# A nanobody interface with a Listeria HTH crp-type domain-containing protein

Target sequence: MEYLDYYRILKKDKFIENMVRQELTGKKRHFQKGDRMPLEKDRILLIDRGALILCNESTFLRCFKMDDYIYAIDPQDNQIGEMALEAAEQTTLREYDAREFLNYLEQKHLLSNFFLQELGKAQKWSYRQTKRVLISAEERVISVLQELVEQFGKEIAQGIVILPKWIKIVTLAKLSGCSRNMASRSIQNLKDKDIITQENMPWQINYKALANLYN

Starting nanobody (VHH) sequence: QVQLQESGGGLVQPGGSLTLSCAASGYTFSNNIVGWFRQAPGKENEGVAAINALSGATTYADSVKGRFTISRDNAKDTVYLRMNSLKPEDTAIYYCASFDRYSNVPGLNDYWGQGTQVTVSS

Co-folded model of the target and the binder:
């Protein structure tokens, strides 16, 4: 089995996520839209339903969806205490003690598989963030929208996706680090190009045309 | 007190090479994204290259891809921009900037150097 094929199988099958849900007891947590919790070093969260947004003060950094894990990337990073998670919609998750979670995976001989899976996600996110500091605000809005379509897009017709209703202009502005006016202009430009084909929310998005911008 | 200092600028002929350095004092690059930016006379500031000091991920503007290489030396808290196959259109003031890797917003939490001139002329 080639390394890339093995990596793809782990991501596609949600094998570790399903096993952990069935075999390891976690504390179930429920959040309403707008609820916040601190990002804690000794916890691993697994989202069962909904979405969480990693926040730093007034900025949105990263979105998490069902089957995503949330944990401190570097336990020695002093900036972790400044992070919070905001529920973008009604959200249910499981909270595990990190030591117990990792020991369980070690007993199942899956610890290295888990780290390989999560390192791949971290590298993709790191590259995306590094690229975004070099590009314009308009390009950042497009890049963020492309990411949100990848994470949350629901195909309703061939080549057309919709996004969850919580993804609005203000959400894009906060994730892109730009003014609401700049995000609004960027979205209007996409409507003028027929990449977004509906005037009201939820937007209908031609995801192939969107994917071809600035790539 | 945090300061970034660029060095290595100068006059070079087309096709030549130059290496810029960005050194930090009172600051450690290991947890941040460091970028090189340039501003040519009468033009807007543009991003050239960036490196995530922790992960080592690098990105480049299309105009310099394949010619420029960004790298780091964590022991010296220094980031380098090696510029090969220089063209007259690379003439600009080059700035080093450091960004919080958890922020994708250029702004108040950024640190910027004063710039170093690169001139590519025959």
């Amino acid at each position: 089995m080639e390394y890339l094929d093995y990596y793809r199988i782990l991501k596609k099958d949600k094998f570790i996520e399903n096993m952990v849900r069935q075999e390891l007891t976690g504390k179930k947590r429920h959040f309403q839209k707008g609820d916040r919790m601190p990002l804690e070093k000794d916890r691993i969260l697994l989202i069962d339903r909904g979405a969480l947004i990693l926040c730093n003060e007034s900025t949105f950094l990263r979105c998490f969806k069902m089957d995503d894990y949330i944990y401190a990337i570097d336990p020695q990073d002093n900036q972790i205490g400044e992070m919070a998670l905001e529920a973008a919609e009604q959200t249910t998750l499981r909270e595990y003690d990190a030591r117990e979670f990792l020991n369980y995976l070690e007993q199942k001989h899956l610890l290295s598989n888990f780290f390989l899976q999560e390192l791949g996600k971290a590298q993709k996110w790191s590259y995306r963030q590094t690229k975004r500091v070099l590009i314009s605000a308009e390009e950042r809005v497009i890049s963020v929208l492309q990411e949100l379509v990848e994470q949350f897009g629901k195909e309703i017709a061939q080549g057309i996706v919709i996004l969850p209703k919580w993804i609005k202009i203000v959400t894009l502005a906060k994730l892109s680090g730009c003014s609401r006016n700049m995000a609004s202009r960027s979205i209007q430009n996409l409507k003028d190009k027929d990449i977004i084909t509906q005037e009201n929310m939820p937007w209908q998005i031609n995801y192939k045309a969107l994917a071809n911008l600035y790539n | 007190q945090v300061q970034l200092q660029e060095s290595g600028g100068g006059l070079v002929q087309p096709g030549g090479s130059l290496t810029l350095s960005c050194a930090a004092s009172g600051y450690t690059f290991s947890n941040n994204i460091v970028g090189w930016f340039r501003q040519a006379p009468g033009k807007e500031n543009e991003g050239v290259a960036a490196i995530n000091a922790l992960s080592g991920a690098t990105t480049y503007a299309d105009s310099v891809k394949g010619r420029f290489t960004i790298s780091r030396d964590n022991a010296k808290d220094t980031v380098y921009l090696r510029m090969n196959s220089l063209k007259p259109e690379d003439t600009a003031i080059y700035y080093c900037a450091s960004f919080d890797r958890y922020s994708n917003v250029p702004g108040l939490n950024d640190y910027w150097g004063q710039g170093t001139q690169v001139t590519v002329s025959s």

The site centred on a helical face of the target running from Ser126 to Leu134, which met the nanobody's three CDR loops and part of its framework. CDR3 also reached a patch around target Leu61, Asp77, Gln79 and Met83, and another near target Leu175 and Gly177.

All structures and effects on binding described here were computed, and none was measured. Numbering is sequential along each chain and follows no antibody scheme. Each candidate carried two changes to the binder and was compared with the template, the best design at that point.

## The CDR loops and the target's strands

With p.Leu54Phe and p.Ser103Asn, the modelled interaction became stronger, and both changes entered the template. Binder Ser103 had grazed target Leu61, whereas the longer Asn103 also brushed target Asn56 and Thr59. Neither residue at binder position 54 made a steady contact, and binder Asn104 lost its hydrogen bond to the target Leu175 backbone. These contacts did not clearly explain the gain.

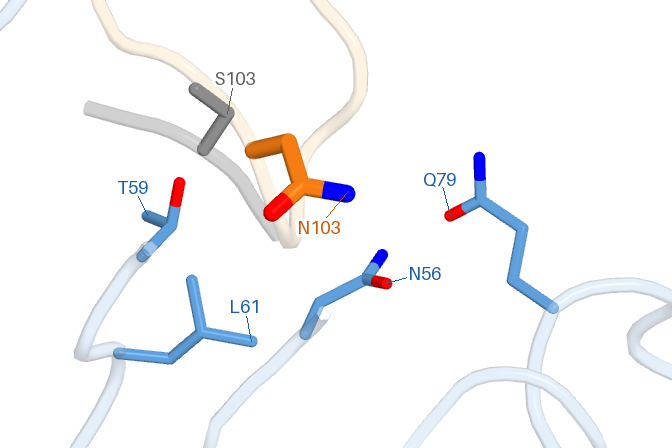
The change p.Ser103Asn, with the old side chain in gray, the new one in orange, and target Asn56, Thr59, Leu61 and Gln79 in blue. These views use one predicted model apiece and draw its polar contacts as dashes; some don't hold up in repeat predictions, and the text doesn't count them.

The candidate with p.Ile33Leu and p.Val105Leu was far less likely to bind, by the model. Binder Ile33 had rested against target Gln129, Thr130 and Val133, and binder Val105 against target Gly177. No reliable pose emerged. Both changes kept hydrophobicity but moved the side-chain branch, suggesting that shape mattered at one or both positions.

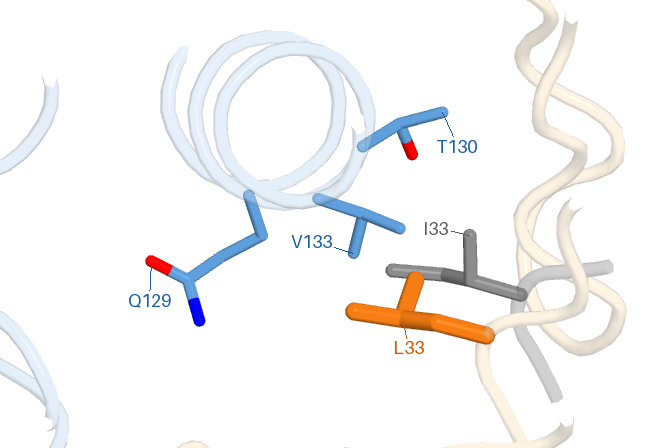
The change p.Ile33Leu beside target Gln129, Thr130 and Val133.

Combining p.Ala53Thr with p.Asn103Ser made the modelled interaction much weaker. The return to serine removed the light contacts with target Asn56 and Thr59, while binder Asn104 regained its bond to the target Leu175 backbone. Binder position 53 had no steady target contact in either form, so any effect of threonine was probably indirect.

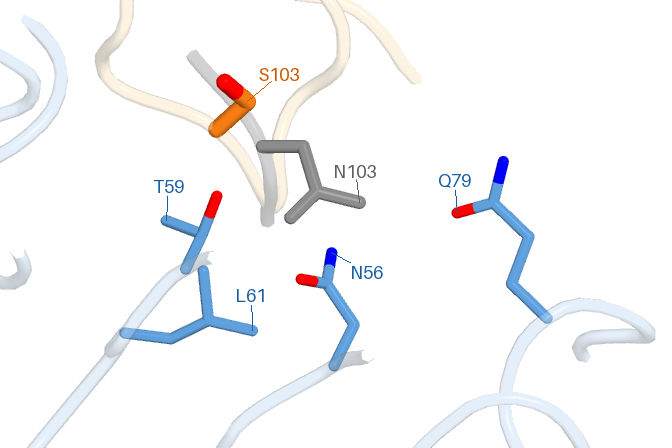
The change p.Asn103Ser near target Asn56, Thr59, Leu61 and Gln79.

The changes p.Ala57Ile and p.Pro106Asn strengthened the modelled interaction and were carried forward. Binder Ala57 had only skimmed the helix, whereas Ile57 settled against target Gln123, Ser126 and Tyr127. Binder Thr59 gained a hydrogen bond to the target Thr130 backbone but left target Leu134, and binder position 106 traded packing against target Arg140 for a faint contact with Gly177. Fuller coverage of the helix was a plausible benefit, though neither change was tested alone.

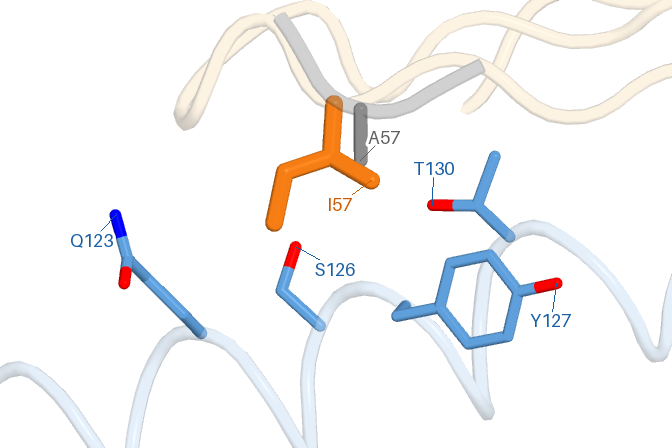
The change p.Ala57Ile against target Gln123, Ser126, Tyr127 and Thr130.

## The target's Asp77 patch and helical face

With p.Ile33Pro and p.Tyr102Val, binding became far less likely in the model. Binder Tyr102 had hydrogen-bonded to target Asp77 and lain against Gln79 and Met83. Valine lacks that reach and polarity, and proline may have distorted CDR1 where it met the helix. The complex could not be placed with confidence, so both explanations remained tentative.

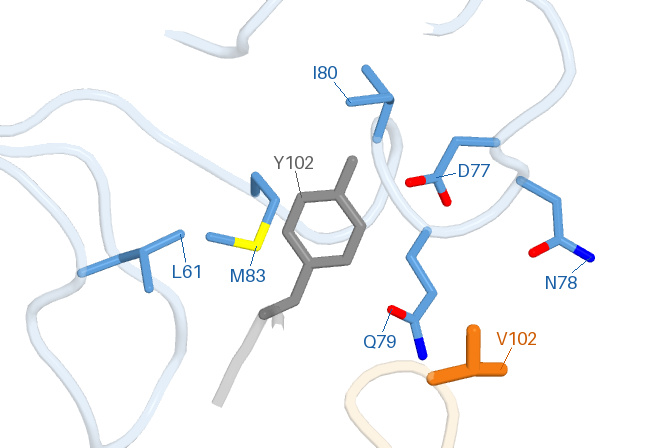
The change p.Tyr102Val, laid onto the template's pose, among target Leu61, Asp77, Gln79 and Met83.

The pair p.Ile57Phe and p.Asn104Arg weakened the modelled interaction. Binder Phe57 covered the same helix residues as isoleucine. Binder Asn104 had packed against target Leu61, but Arg104 only grazed target Leu61, Arg132, Ser176 and Gly177. Contacts elsewhere were both gained and lost. A long cation near target Arg132 may have fitted poorly, although the bulky phenylalanine could also have contributed.

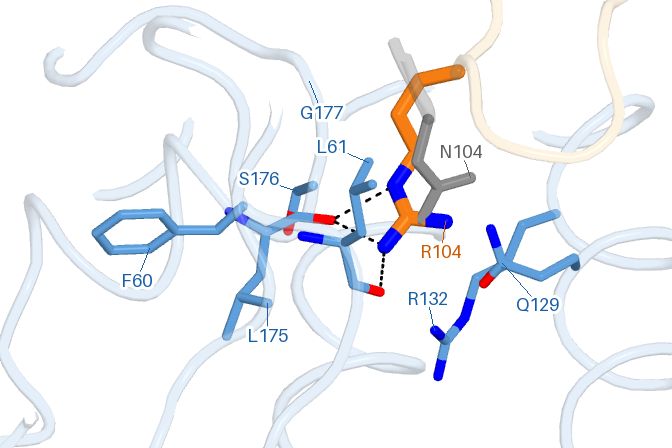
The change p.Asn104Arg near target Leu61, Arg132, Ser176 and Gly177.

Introducing p.Ala50Ile and p.Tyr102Phe left the candidate much less likely to bind, by the model, and its pose was uncertain. Phenylalanine lacks the hydroxyl available for bonding to target Asp77. Binder Ala50 already touched target Leu134, so isoleucine may have overfilled that space.

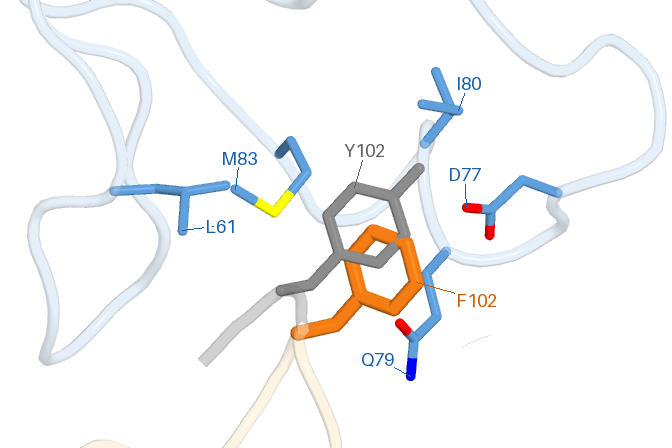
The change p.Tyr102Phe, laid onto the template's pose, beside target Asp77, Gln79, Ile80 and Met83.

After p.Thr59Leu and p.Tyr102Ala, the modelled interaction was weaker. Binder Leu59 still met target Tyr127, Thr130 and Lys131, but without the backbone hydrogen bond. Binder Ala102 gave up target Asp77, Gln79 and Met83 and merely brushed Leu61. Binder Phe37 also lost target Leu134, and binder Ile57 lost target Gln123, so the cost may have been spread across both patches.

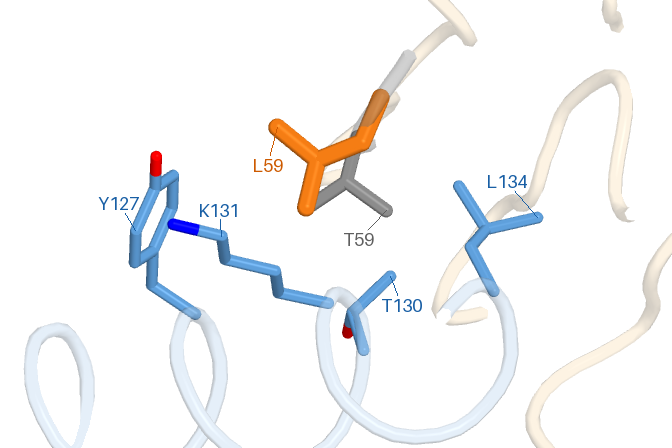
The change p.Thr59Leu against target Tyr127, Thr130, Lys131 and Leu134.

The changes p.Ile33Asn and p.Tyr102Arg made binding far less likely in the model, which gave no dependable pose. Asparagine would have put a polar group beside hydrophobic target Val133. Arginine might in principle have paired with target Asp77, but any such attraction did not rescue this candidate.

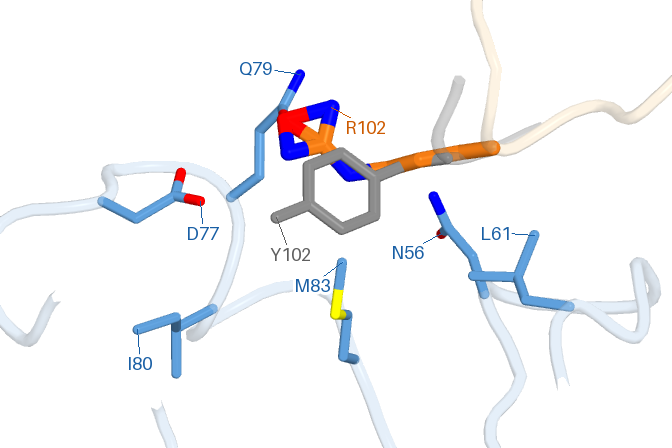
The change p.Tyr102Arg among target Asn56, Asp77, Gln79 and Met83.

With p.Phe54Tyr and p.Tyr102Asn, the modelled interaction was about the same, and the template was kept. Binder Phe54 by now lay against target Ile73 and Asp74, whereas Tyr54 contacted only Asp74, adding a hydrogen bond. Binder Asn102 lost target Asp77 but hydrogen-bonded to Gln79, kept Met83 and used its backbone to bond with Asn56. These bonds, with extra packing by binder Asn104 and Val105, may have offset the missing ring.

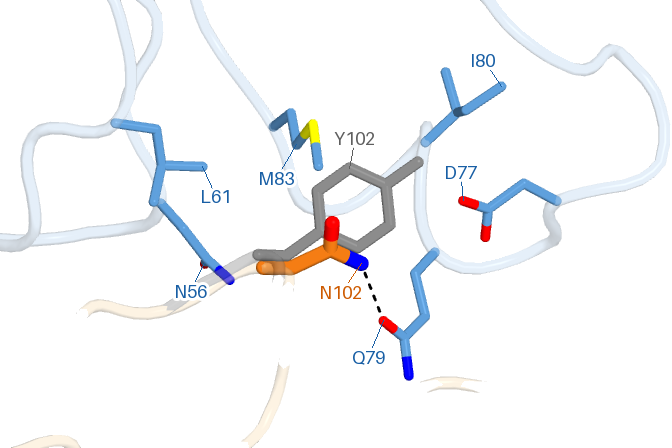
The change p.Tyr102Asn among target Asn56, Asp77, Gln79 and Met83.

## The helix beneath CDR2 and its flanking contacts

The candidate with p.Thr59Val and p.Asp100Ser was more likely to bind, by the model, and became the template. Binder Val59, similar in shape to threonine but nonpolar, gave up the bond to the target Thr130 backbone and added packing against Leu134. Binder Ser100 hydrogen-bonded to target Gln79, which aspartate had scarcely reached, and binder Phe37 gained target Val133. Either the hydrophobic contacts or the new bond could have accounted for the gain.

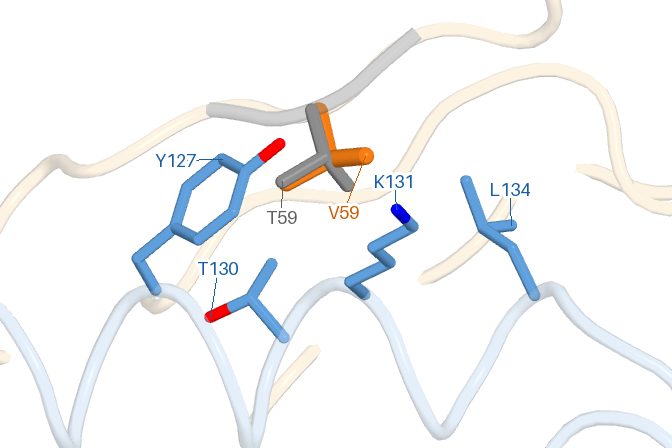
The change p.Thr59Val against target Tyr127, Thr130, Lys131 and Leu134.

Adding p.Asn31Tyr and p.Asn106His left the modelled interaction essentially unchanged, and neither was retained. Binder Tyr31 replaced a hydrogen bond to target Asp77 with packing, while binder His106 exchanged a faint contact with target Gly177 for firmer ones with Val133 and Arg140. A loss and a gain may have cancelled.

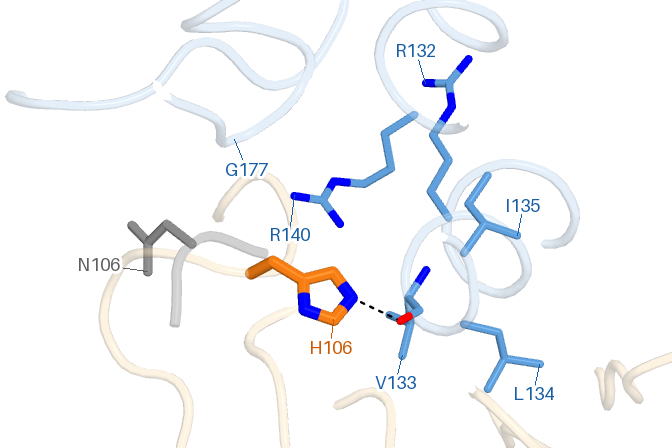
The change p.Asn106His near target Val133, Arg140 and Gly177.

Together, p.Asn52His and p.Phe99Trp greatly weakened the modelled interaction. Binder His52 still touched target Ser126, but the hydrogen bonds to that serine from binder positions 52 and 55 both disappeared. Binder Phe54 lost target Ile73, while binder Trp99 stayed against target Val133. The larger side chains may have displaced CDR2 from its polar anchor.

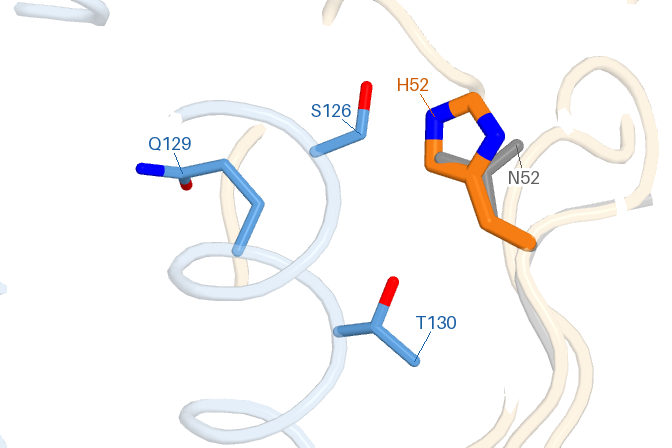
The change p.Asn52His beside target Ser126, Gln129 and Thr130.

With p.Ile57Ser and p.Tyr102Ser, the candidate was less likely to bind, by the model. Binder Ser57 kept only target Ser126. Binder Ser102 formed hydrogen bonds with target Asn56 and Gln79 but lost Asp77, Ile80 and Met83. The bond from binder Asn31 to target Asp77 also went, as did the contact of binder Phe54 with target Ile73. The two serines probably covered too little surface.

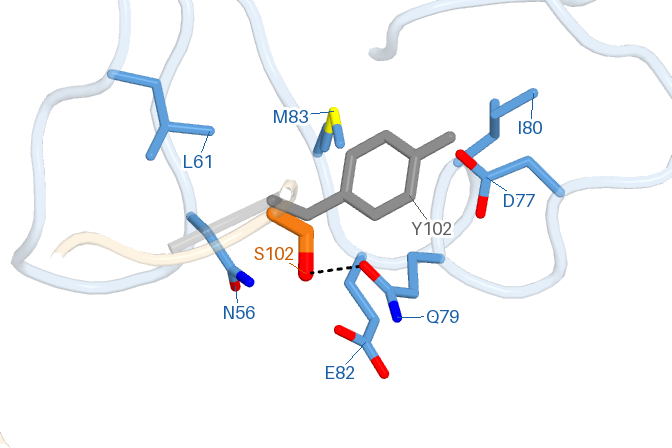
The change p.Tyr102Ser among target Asn56, Asp77, Gln79, Ile80 and Met83.

The pair p.Ser55Thr and p.Ile57Thr made little difference to the modelled interaction, so the template stood. Both threonines packed against and hydrogen-bonded to target Ser126, and binder Thr57 kept target Tyr127. This may have balanced the loss of target Gln123 and of the bond between binder Asn31 and target Asp77.

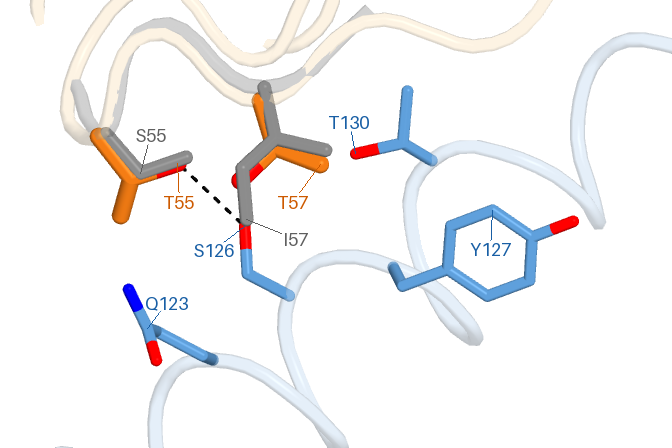
The changes p.Ile57Thr and p.Ser55Thr against target Gln123, Ser126, Tyr127 and Thr130.

The changes p.Asn31Phe and p.Val59Thr gave a weaker modelled interaction. Binder Phe31 touched target Asp77 but offered no hydrogen bond. Binder Thr59 again bonded to the target Thr130 backbone while losing Leu134, and binder Tyr102 lost its backbone bond to target Asn56. This fitted a preference for valine at binder position 59, without isolating it.

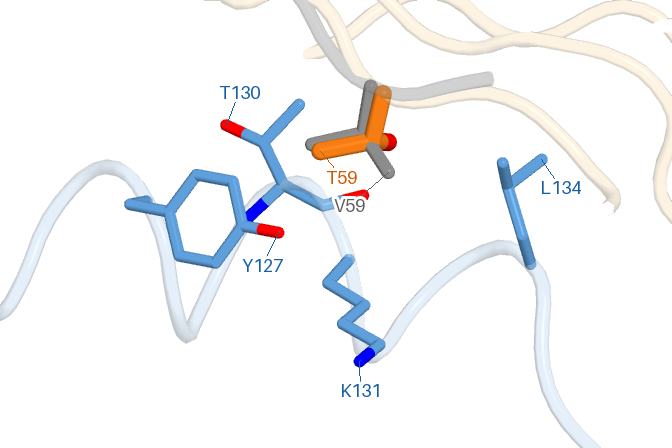
The change p.Val59Thr against target Tyr127, Thr130, Lys131 and Leu134.

## The interface as a whole

The best design carried p.Leu54Phe, p.Ala57Ile, p.Thr59Val, p.Asp100Ser, p.Ser103Asn and p.Pro106Asn. Its modelled interaction was far stronger than that of the starting nanobody, and its interface was predicted with confidence.

Final sequence: QVQLQESGGGLVQPGGSLTLSCAASGYTFSNNIVGWFRQAPGKENEGVAAINAFSGITVYADSVKGRFTISRDNAKDTVYLRMNSLKPEDTAIYYCASFSRYNNVNGLNDYWGQGTQVTVSS

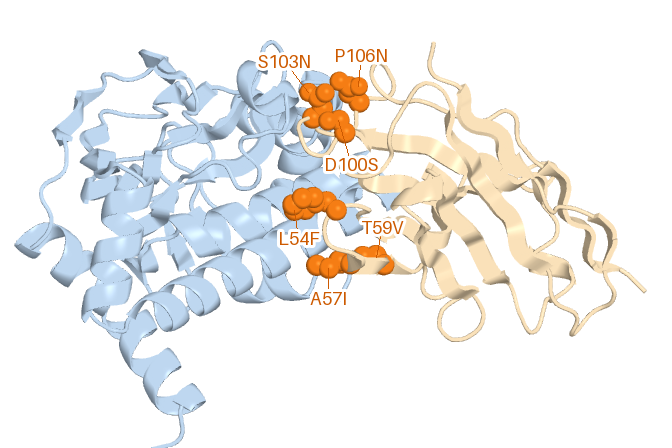
The final complex, with the target in pale blue, the binder in pale orange, and side chains that differ from the start as orange spheres.

Along the helix, the predictions favored closely fitted nonpolar side chains. Binder Ile57 and Val59 covered the target face from Gln123 to Leu134, while binder Ile33, Phe37, Ala50 and Phe99 gathered around target Val133 and Leu134. Small polar residues at binder positions 52 and 55 supplied hydrogen bonds to target Ser126.

Beside the helix, the predictions favored neutral hydrogen-bonding groups. Binder Asn31 and Tyr102 engaged target Asp77, binder Ser100 met target Gln79, and binder Asn103 met target Asn56. Binder Asn104 bonded to target Thr59 and nearby backbone groups. Binder position 102 fared best when it combined polar bonds with packing against target Met83, as tyrosine and asparagine did.

The predictions disfavored candidates that replaced binder Ile33, added bulk at binder positions 50, 52, 53 or 99, placed arginine at 102 or 104, or made 102 very small or nonpolar. Because every change came with a partner, these cautions apply most firmly to the pairs tested.